The surface this binder covers on a phage head closure protein from Lysobacter is made of strands and the loops beside them, with nonpolar side chains lying among many acidic ones. The binder is a helical miniprotein of 70 residues that meets this surface with its first and third helices.

Target sequence: MSTLAPRLRHAITFEEQIEVRDSEGVVSVSWAPVYLDSETPLIDVPAEVLTGPGREFLQSGQMQSDVAARITCRWFPGGINSSWRILWDGRIFNIKGVPDTDSTGRREWRIKATAGINDGQ

Starting binder: QSRREEYRKFFKVPRKLVRYYKREGVKGLTVADIKKKFKKEAKKEGLNPKNLELYFVVFMKALKRELAKQ

Structure prediction before any mutation:
């Protein structure tokens, strides 16, 4: 059993989409940092980031070739919403599916990530 | 400015202001009153004025969540 803290050498940021109304009343959607609560932004969250497709699971001849990274961070209550995105090292990742936990269910989040579009938002 | 650097500056503003409004209350205040104070604190921290509307939405979400716990 490897300890989690030494593996978390990278920093990731979770973002969610927020509706913003401009002065003309036009609603647009922008990405903004996720807050777990008023004191806990998910900015520069320590994480392990393993780039490249993982071949750990095959489903009856199906391959998960669109996975660009497997990301691990410390568990937190409330869960990770699959509609969030992840920023790391100038890159954007989308979350694939619902993140898994470790065997205890409360140590770490295990996230499969696909490459996102860097649109400068 | 990089998004990461801006977020590091931003995170202090909602923390400070949510604590302030939890202590002092919001009775009799309009959204405009709260926004005025938010803009003042955001300017003090040097946040990009082009993003202030977005940051205010994020702040108000955090404030409403925290006040609902009372």
């Amino acid at each position: 059993m490897s300890t989690l803290a030494p593996r978390l050498r990278h920093a990731i940021t979770f973002e969610e989409q927020i509706e913003v109304r401009d002065s003309e009343g036009v609603v647009s959607v922008s990405w903004a940092p996720v807050y777990l609560d008023s004191e806990t932004p998910l900015i520069d969250v320590p994480a392990e980031v393993l780039t490249g497709p993982g071949r750990e699971f095959l489903q009856s001849g199906q391959m998960q070739s669109d996975v660009a990274a497997r990301i691990t961070c410390r568990w937190f209550p409330g869960g990770i919403n699959s509609s969030w995105r992840i920023l790391w090292d100038g890159r954007i990742f989308n979350i694939k599916g619902v993140p898994d936990t470790d065997s205890t269910g409360r140590r770490e989040w295990r996230i499969k990530a696909t490459a996102g579009i860097n649109d400068g938002q | 400015q990089s998004r990461r650097e801006e977020y590091r500056k931003f995170f202090k503003v909602p923390r400070k202001l949510v604590r302030y409004y939890k202590r002092e209350g919001v009775k009799g205040l309009t959204v405009a009153d709260i926004k005025k104070k938010f803009k003042k604190e955001a300017k003090k921290e040097g946040l990009n004025p082009k993003n202030l509307e977005l940051y205010f939405v994020v702040f108000m979400k955090a404030l409403k969540r925290e006040l609902a716990k009372q």

Every structure and outcome here is a prediction, and no measurement of binding backs any of them. Each trial makes a replacement in the parent, the best design up to that point, and is compared with it.

## Trial 1: K61H

Does K61H leave the binder's affinity intact? No, predicted affinity drops. In the parent, K61 on helix 3 forms a salt bridge with the target's E16. Histidine is shorter and mostly uncharged, so it probably cannot keep that pairing, although the modelled complex is too uncertain to show where it goes. The parent stays.

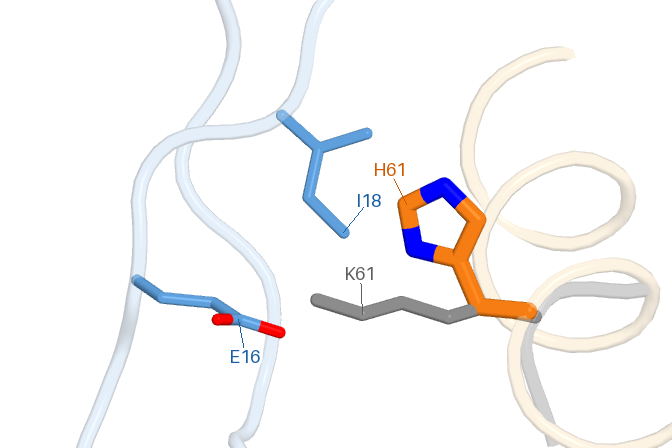
K61H beside the target's E16 and I18, with the old side chain gray, the new one orange and target residues blue. Only one of the repeated predictions is pictured each time, with dashes for its possible hydrogen bonds; the text follows the consensus of the predictions, so the two can differ.

## Trial 2: L54Y

With L54Y, would the binder hold the target more firmly? No, it is predicted to hold less firmly. L54, on helix 3, rests against a largely nonpolar strand patch formed by the target's I18, V20, S30 and A32. Tyrosine's long, rigid ring may fit poorly there, but no reliable placement of the binder emerges to confirm it. Leucine stays.

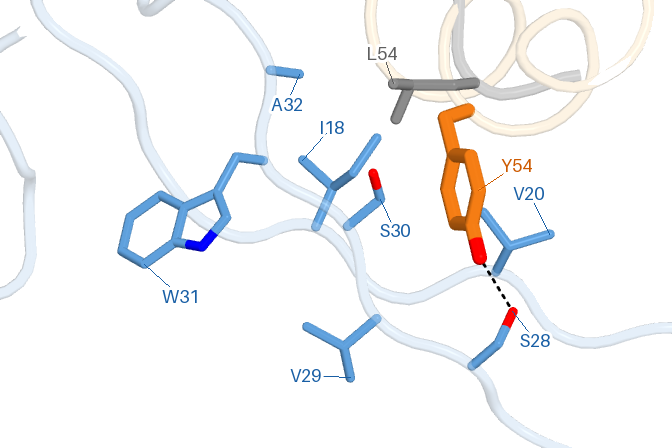
L54Y with target residues including I18, V20, S30 and A32.

## Trial 3: R3I

Following R3I, how does the binder compare with the parent? It is predicted to bind comparably. R3, early in helix 1, pairs with the target's E15, lies against L87 and hydrogen-bonds to the backbone of Q121, but also sits near the positive R85. Isoleucine only grazes L87. Relief from charge repulsion may offset the lost contacts. With no gain, R3 remains.

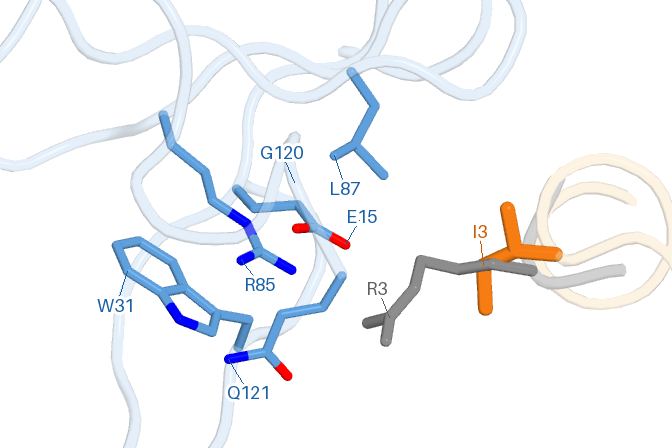
R3I with target residues including E15, R85, L87 and Q121.

## Trial 4: Y7V

Does affinity survive Y7V? No, computed affinity falls. Y7, on helix 1, lies against the target's T13, E15, P33 and I43 and hydrogen-bonds to E15. Valine has neither the reach of the ring nor its hydroxyl, a likely reason for the loss, though the resulting complex cannot be modelled with confidence. Tyrosine is kept.

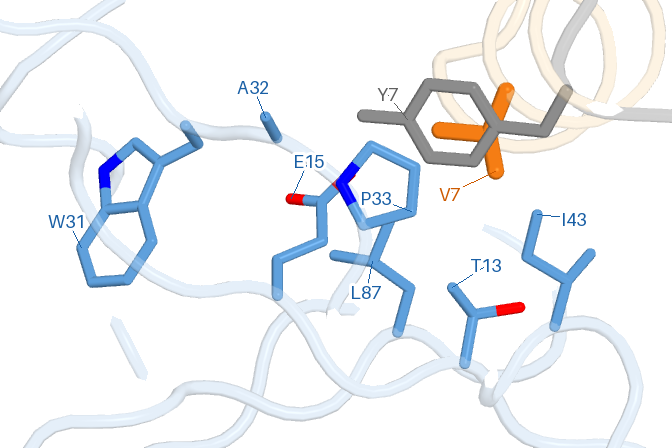
Y7V with target residues including T13, E15, P33 and I43.

## Trial 5: L54F

Would L54F give a firmer hold? No, the predicted hold is weaker. Phenylalanine keeps the position nonpolar for the target's I18, V20, S30 and A32, yet the binder's position is again uncertain. Since both rings fare worse, tyrosine's hydroxyl is unlikely to be the whole problem. The patch seems to prefer leucine's size and branched shape, and L54 remains.

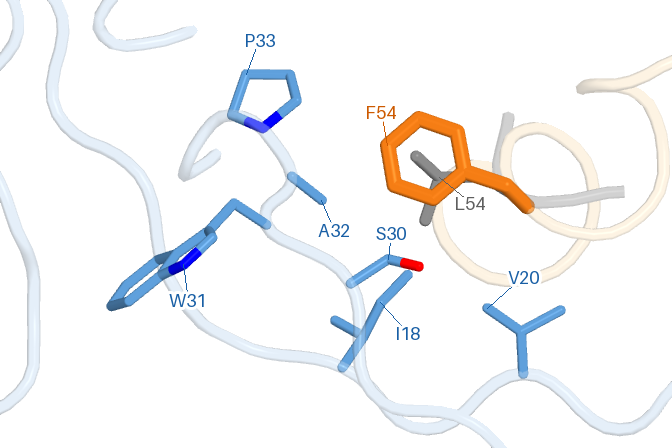
L54F with target residues including I18, V20, S30 and A32.

## Trial 6: E53Y

How does the binder compare with the parent after E53Y? It is predicted to bind worse. E53, on helix 3, only brushes the target's V20, and the tyrosine variant has no dependable model. So faint a contact does not explain the loss. Glutamate stays.

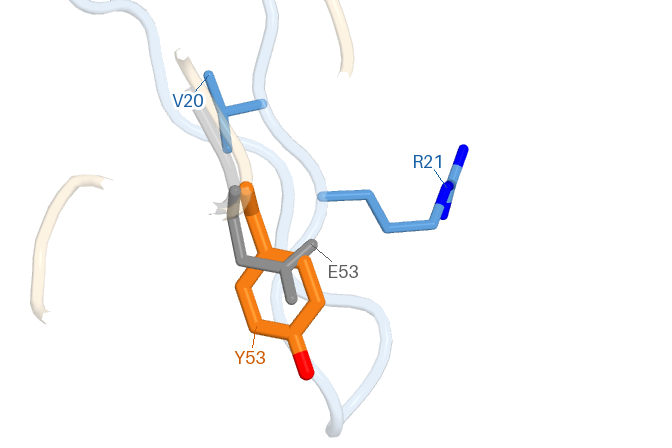
E53Y near the target's V20 and R21.

## Trial 7: R8T

Does R8T preserve affinity? Yes, predicted affinity is about the same. R8, on helix 1, forms a salt bridge with the target's D44, which the short, neutral threonine hardly reaches. That bridge appears dispensable, perhaps because the binder's R4 also pairs with D44. The parent is unchanged.

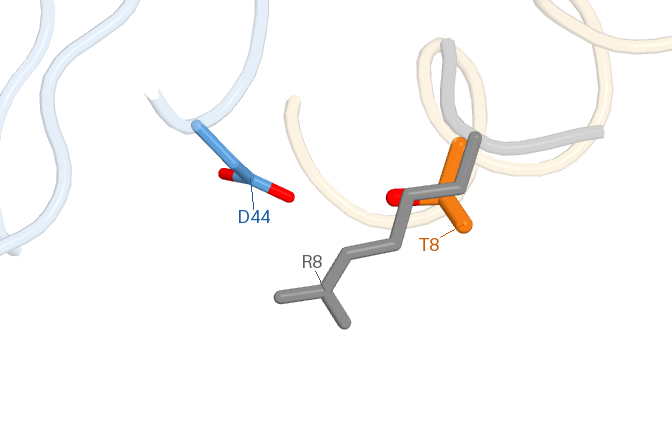
R8T beside the target's D44.

## Trial 8: Y7L

Would the binder grip more firmly with Y7L? No, it is expected to grip less firmly. Leucine is larger than valine, but it too lacks a flat ring to spread across the target's T13, P33 and I43 and a hydroxyl to offer E15. Its own contacts cannot be trusted in the model. The two variants suggest that a nonpolar side chain alone is insufficient, without separating the ring's contribution from the hydroxyl's. Y7 stays.

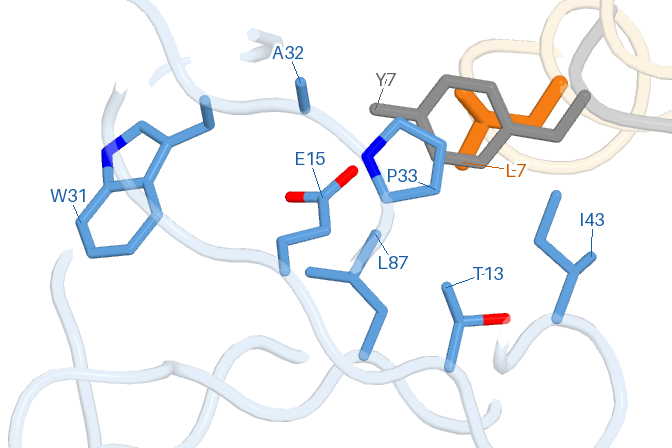
Y7L with target residues including T13, E15, P33 and I43.

## Trial 9: K61P

Following K61P, how does binding compare with the parent's? It is predicted to be worse, and the binder finds no well-defined position. Proline cannot form the salt bridge with the target's E16 and may also distort helix 3. What it shares with histidine is the absence of a long, positive side chain, which points to that pairing as important. Lysine remains.

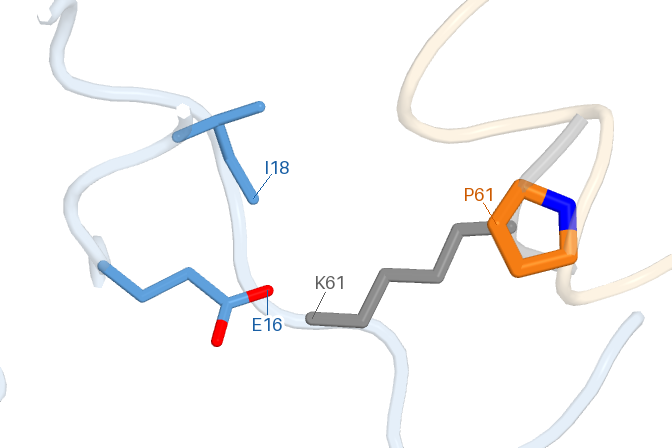
K61P beside the target's E16 and I18.

## Trial 10: L54E

Is affinity intact after L54E? No, modelled affinity drops. Glutamate would bring a charge to the patch around the target's I18, V20 and A32, where shedding its water is likely to be costly. The structure is too doubtful to check this. Together with the aromatic variants, the result suggests a need for both nonpolar character and a suitable shape. Leucine is retained.

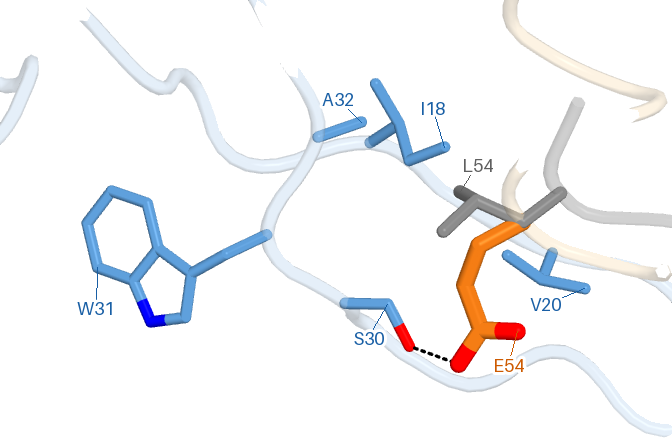
L54E with target residues including I18, V20, S30 and A32.

## Trial 11: V58A

Would V58A tighten the binder's hold? No, the predicted hold loosens. V58, one turn along helix 3 from L54, presses against the target's Y35. Alanine lacks valine's branches and probably leaves a gap beside that ring, though the model gives no trustworthy arrangement. Valine stays.

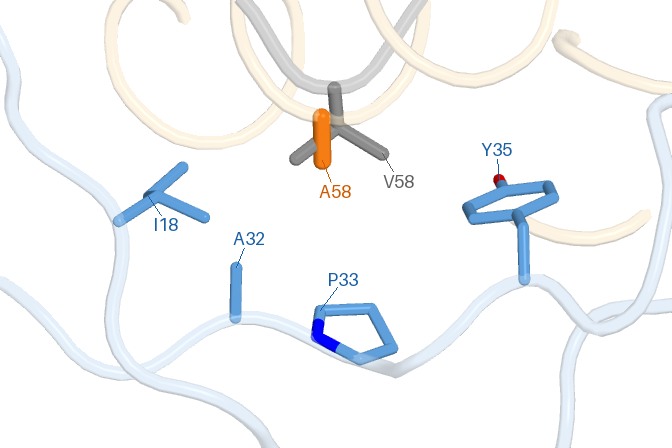
V58A with the target's I18, A32, P33 and Y35.

## Trial 12: R8Y

After R8Y, how does the binder compare with the parent? It is predicted to bind far better. Where arginine makes a salt bridge with the target's D44, tyrosine lies against both I43 and D44 and hydrogen-bonds to D44. Elsewhere, the binder's V58 gains contact with the target's I18, while its E66 comes near the similarly charged D37.

Threonine's result suggests that removing arginine is not enough by itself. The gain more likely comes from a ring that covers nonpolar surface while its hydroxyl supplies a partner for the acid. R8Y is carried forward in the new parent.

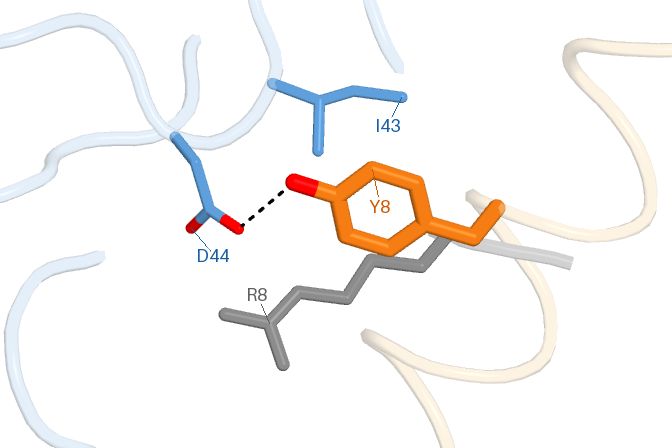
R8Y beside the target's I43 and D44.

## Trial 13: R3I

Does R3I, now made alongside Y8, leave affinity intact? No, predicted affinity drops sharply. In this parent, R3 pairs with the target's E15 and still sits near R85, whereas isoleucine makes no lasting contact with the target. Losing the salt bridge is a plausible cost, but the same loss is tolerated in trial 3, and the contacts do not explain the difference. A replacement that looks neutral in one parent may not be so in another. R3 stays.

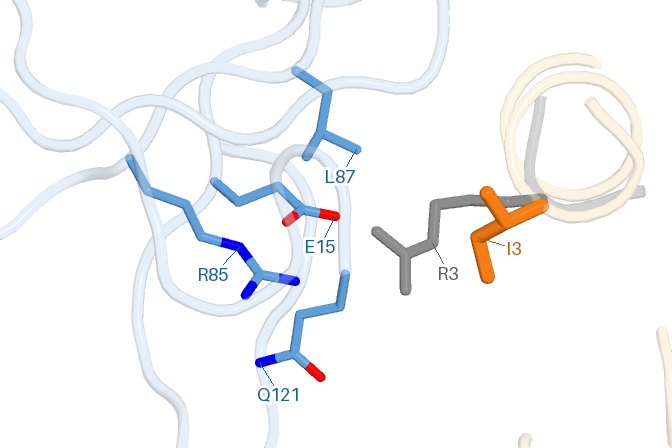
R3I with the target's E15, R85, L87 and Q121.

## Trial 14: P14L

With P14L, would the binder hold on more firmly? Yes, it is predicted to. P14, within helix 1, touches the target's Y35, while leucine reaches S38 in the adjoining loop. Leucine also restores the backbone hydrogen-bond donor that proline lacks, so a more regular helix may contribute.

Other contacts shift too. The binder's F10 meets the target's P33, and its E66 leaves D37 to touch and hydrogen-bond with S38. The binder's V58 loses the target's I18, and its R65 loses a hydrogen bond to the Y35 backbone. The gain therefore cannot be tied to one contact. P14L joins R8Y in the parent.

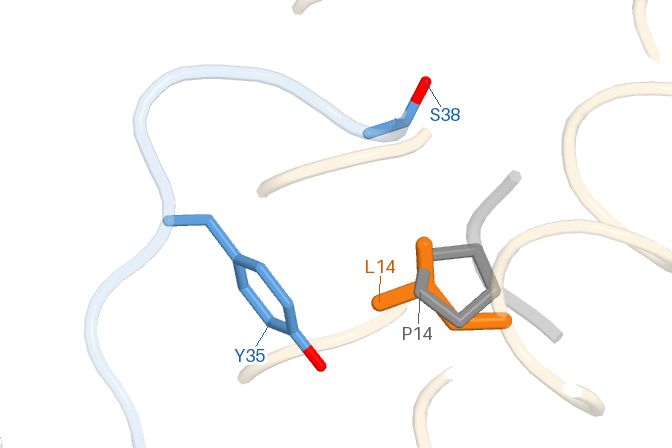
P14L beside the target's Y35 and S38.

## Trial 15: E53D

Following E53D, how does the binder fare against the parent? Its predicted binding is comparable. Aspartate, like glutamate, only skims the target's V20. This peripheral position accepts a shorter acid, and the earlier loss with tyrosine might reflect either added bulk or removed charge. E53 is kept.

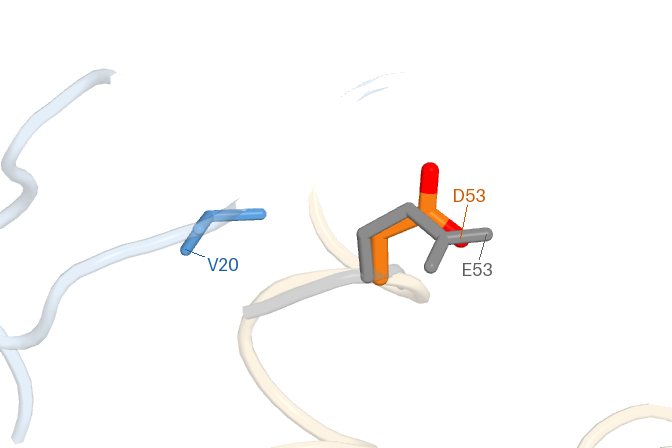
E53D near the target's V20.

## Trial 16: V18I

Does V18I maintain affinity? No, computed affinity declines. On helix 1, the binder's V18 and the isoleucine replacing it both rest against the target's S38, so the contacts leave the loss unexplained. The extra carbon may simply crowd a close fit with the loop. Valine stays.

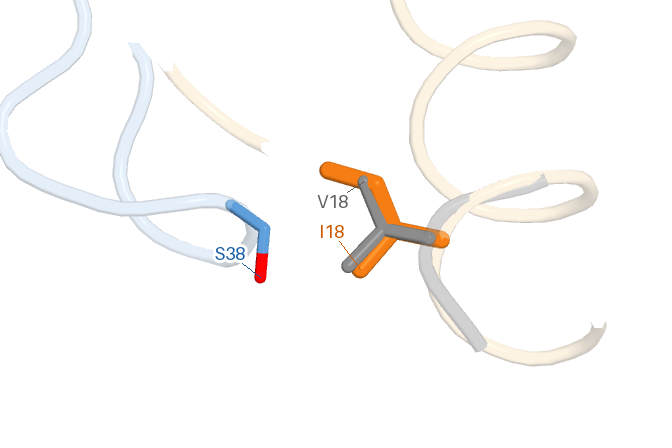
V18I beside the target's S38.

## Trial 17: E66Q

Would E66Q make the hold firmer? No, it is predicted to be about as firm as before. E66, late in helix 3, touches and hydrogen-bonds to the target's S38. Glutamine scarcely meets S38, and the binder's F10 loses contact with the target's P33. Either these contacts add little, or removing a negative charge near an acidic loop makes up for them. The parent keeps E66.

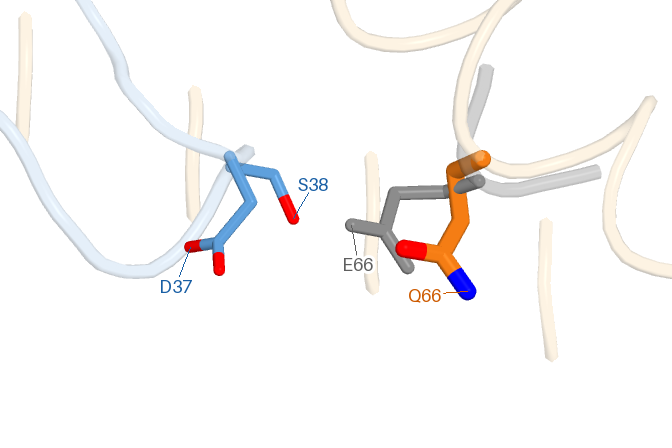
E66Q near the target's D37 and S38.

## Trial 18: A62V

How does the binder compare with the parent following A62V? It is predicted to bind better. In this parent, A62 on helix 3 has no consistent contact with the target. Valine reaches both Y35 and S38 of the target, probably filling space that alanine leaves empty.

The binder's V58 regains the target's I18, and its R65 trades a hydrogen bond to the L36 backbone for one to the Y35 backbone. The improvement comes even though the binder's F10 loses the target's P33, and its E66 gives up its earlier hydrogen bond with S38 and nears D37 again. A62V is carried forward.

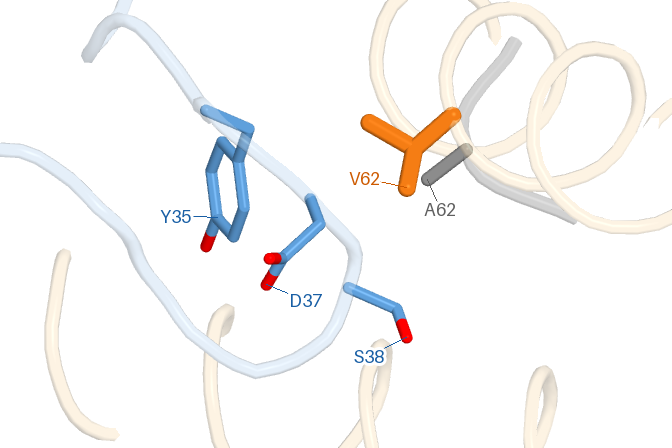
A62V with the target's Y35, D37 and S38.

## What the target asks of a binder

The best design overall is R8Y/P14L/A62V. It is predicted to bind far better than the starting binder, and its interface is modelled with confidence.

Final binder: QSRREEYYKFFKVLRKLVRYYKREGVKGLTVADIKKKFKKEAKKEGLNPKNLELYFVVFMKVLKRELAKQ

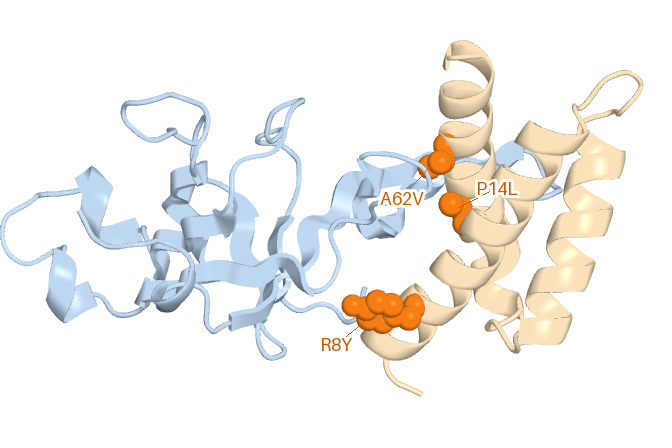
The whole final complex, with the target pale blue, the binder pale orange and the side chains changed by R8Y/P14L/A62V as orange spheres.

On helix 1, the predictions favor tyrosines at positions 7 and 8, each combining ring packing with a hydrogen bond to an acid: the target's E15 for Y7 and D44 for Y8. They favor arginine at position 3, also paired with E15, at least once Y8 is present. On helix 3, they favor leucine at position 54 for the target's I18, V20, S30 and A32, and lysine at position 61 for its E16.

Around the target's Y35 and S38, the predictions favor aliphatic side chains of closely matched size: leucine at binder position 14 and valine at 18, 58 and 62. The binder's F10 and F11 also lie against Y35, and its R4 and R19 pair with the target's D44 and E39, though no trial tests these positions. The periphery is more forgiving, accepting aspartate at binder position 53 and glutamine at 66.

The predictions argue against aromatic or acidic side chains at binder position 54, valine or leucine at 7, histidine or proline at 61, and tyrosine at 53. They also disfavor proline at 14, isoleucine at 18, and alanine at 58 or 62, where a little more side chain appears to complete the fit.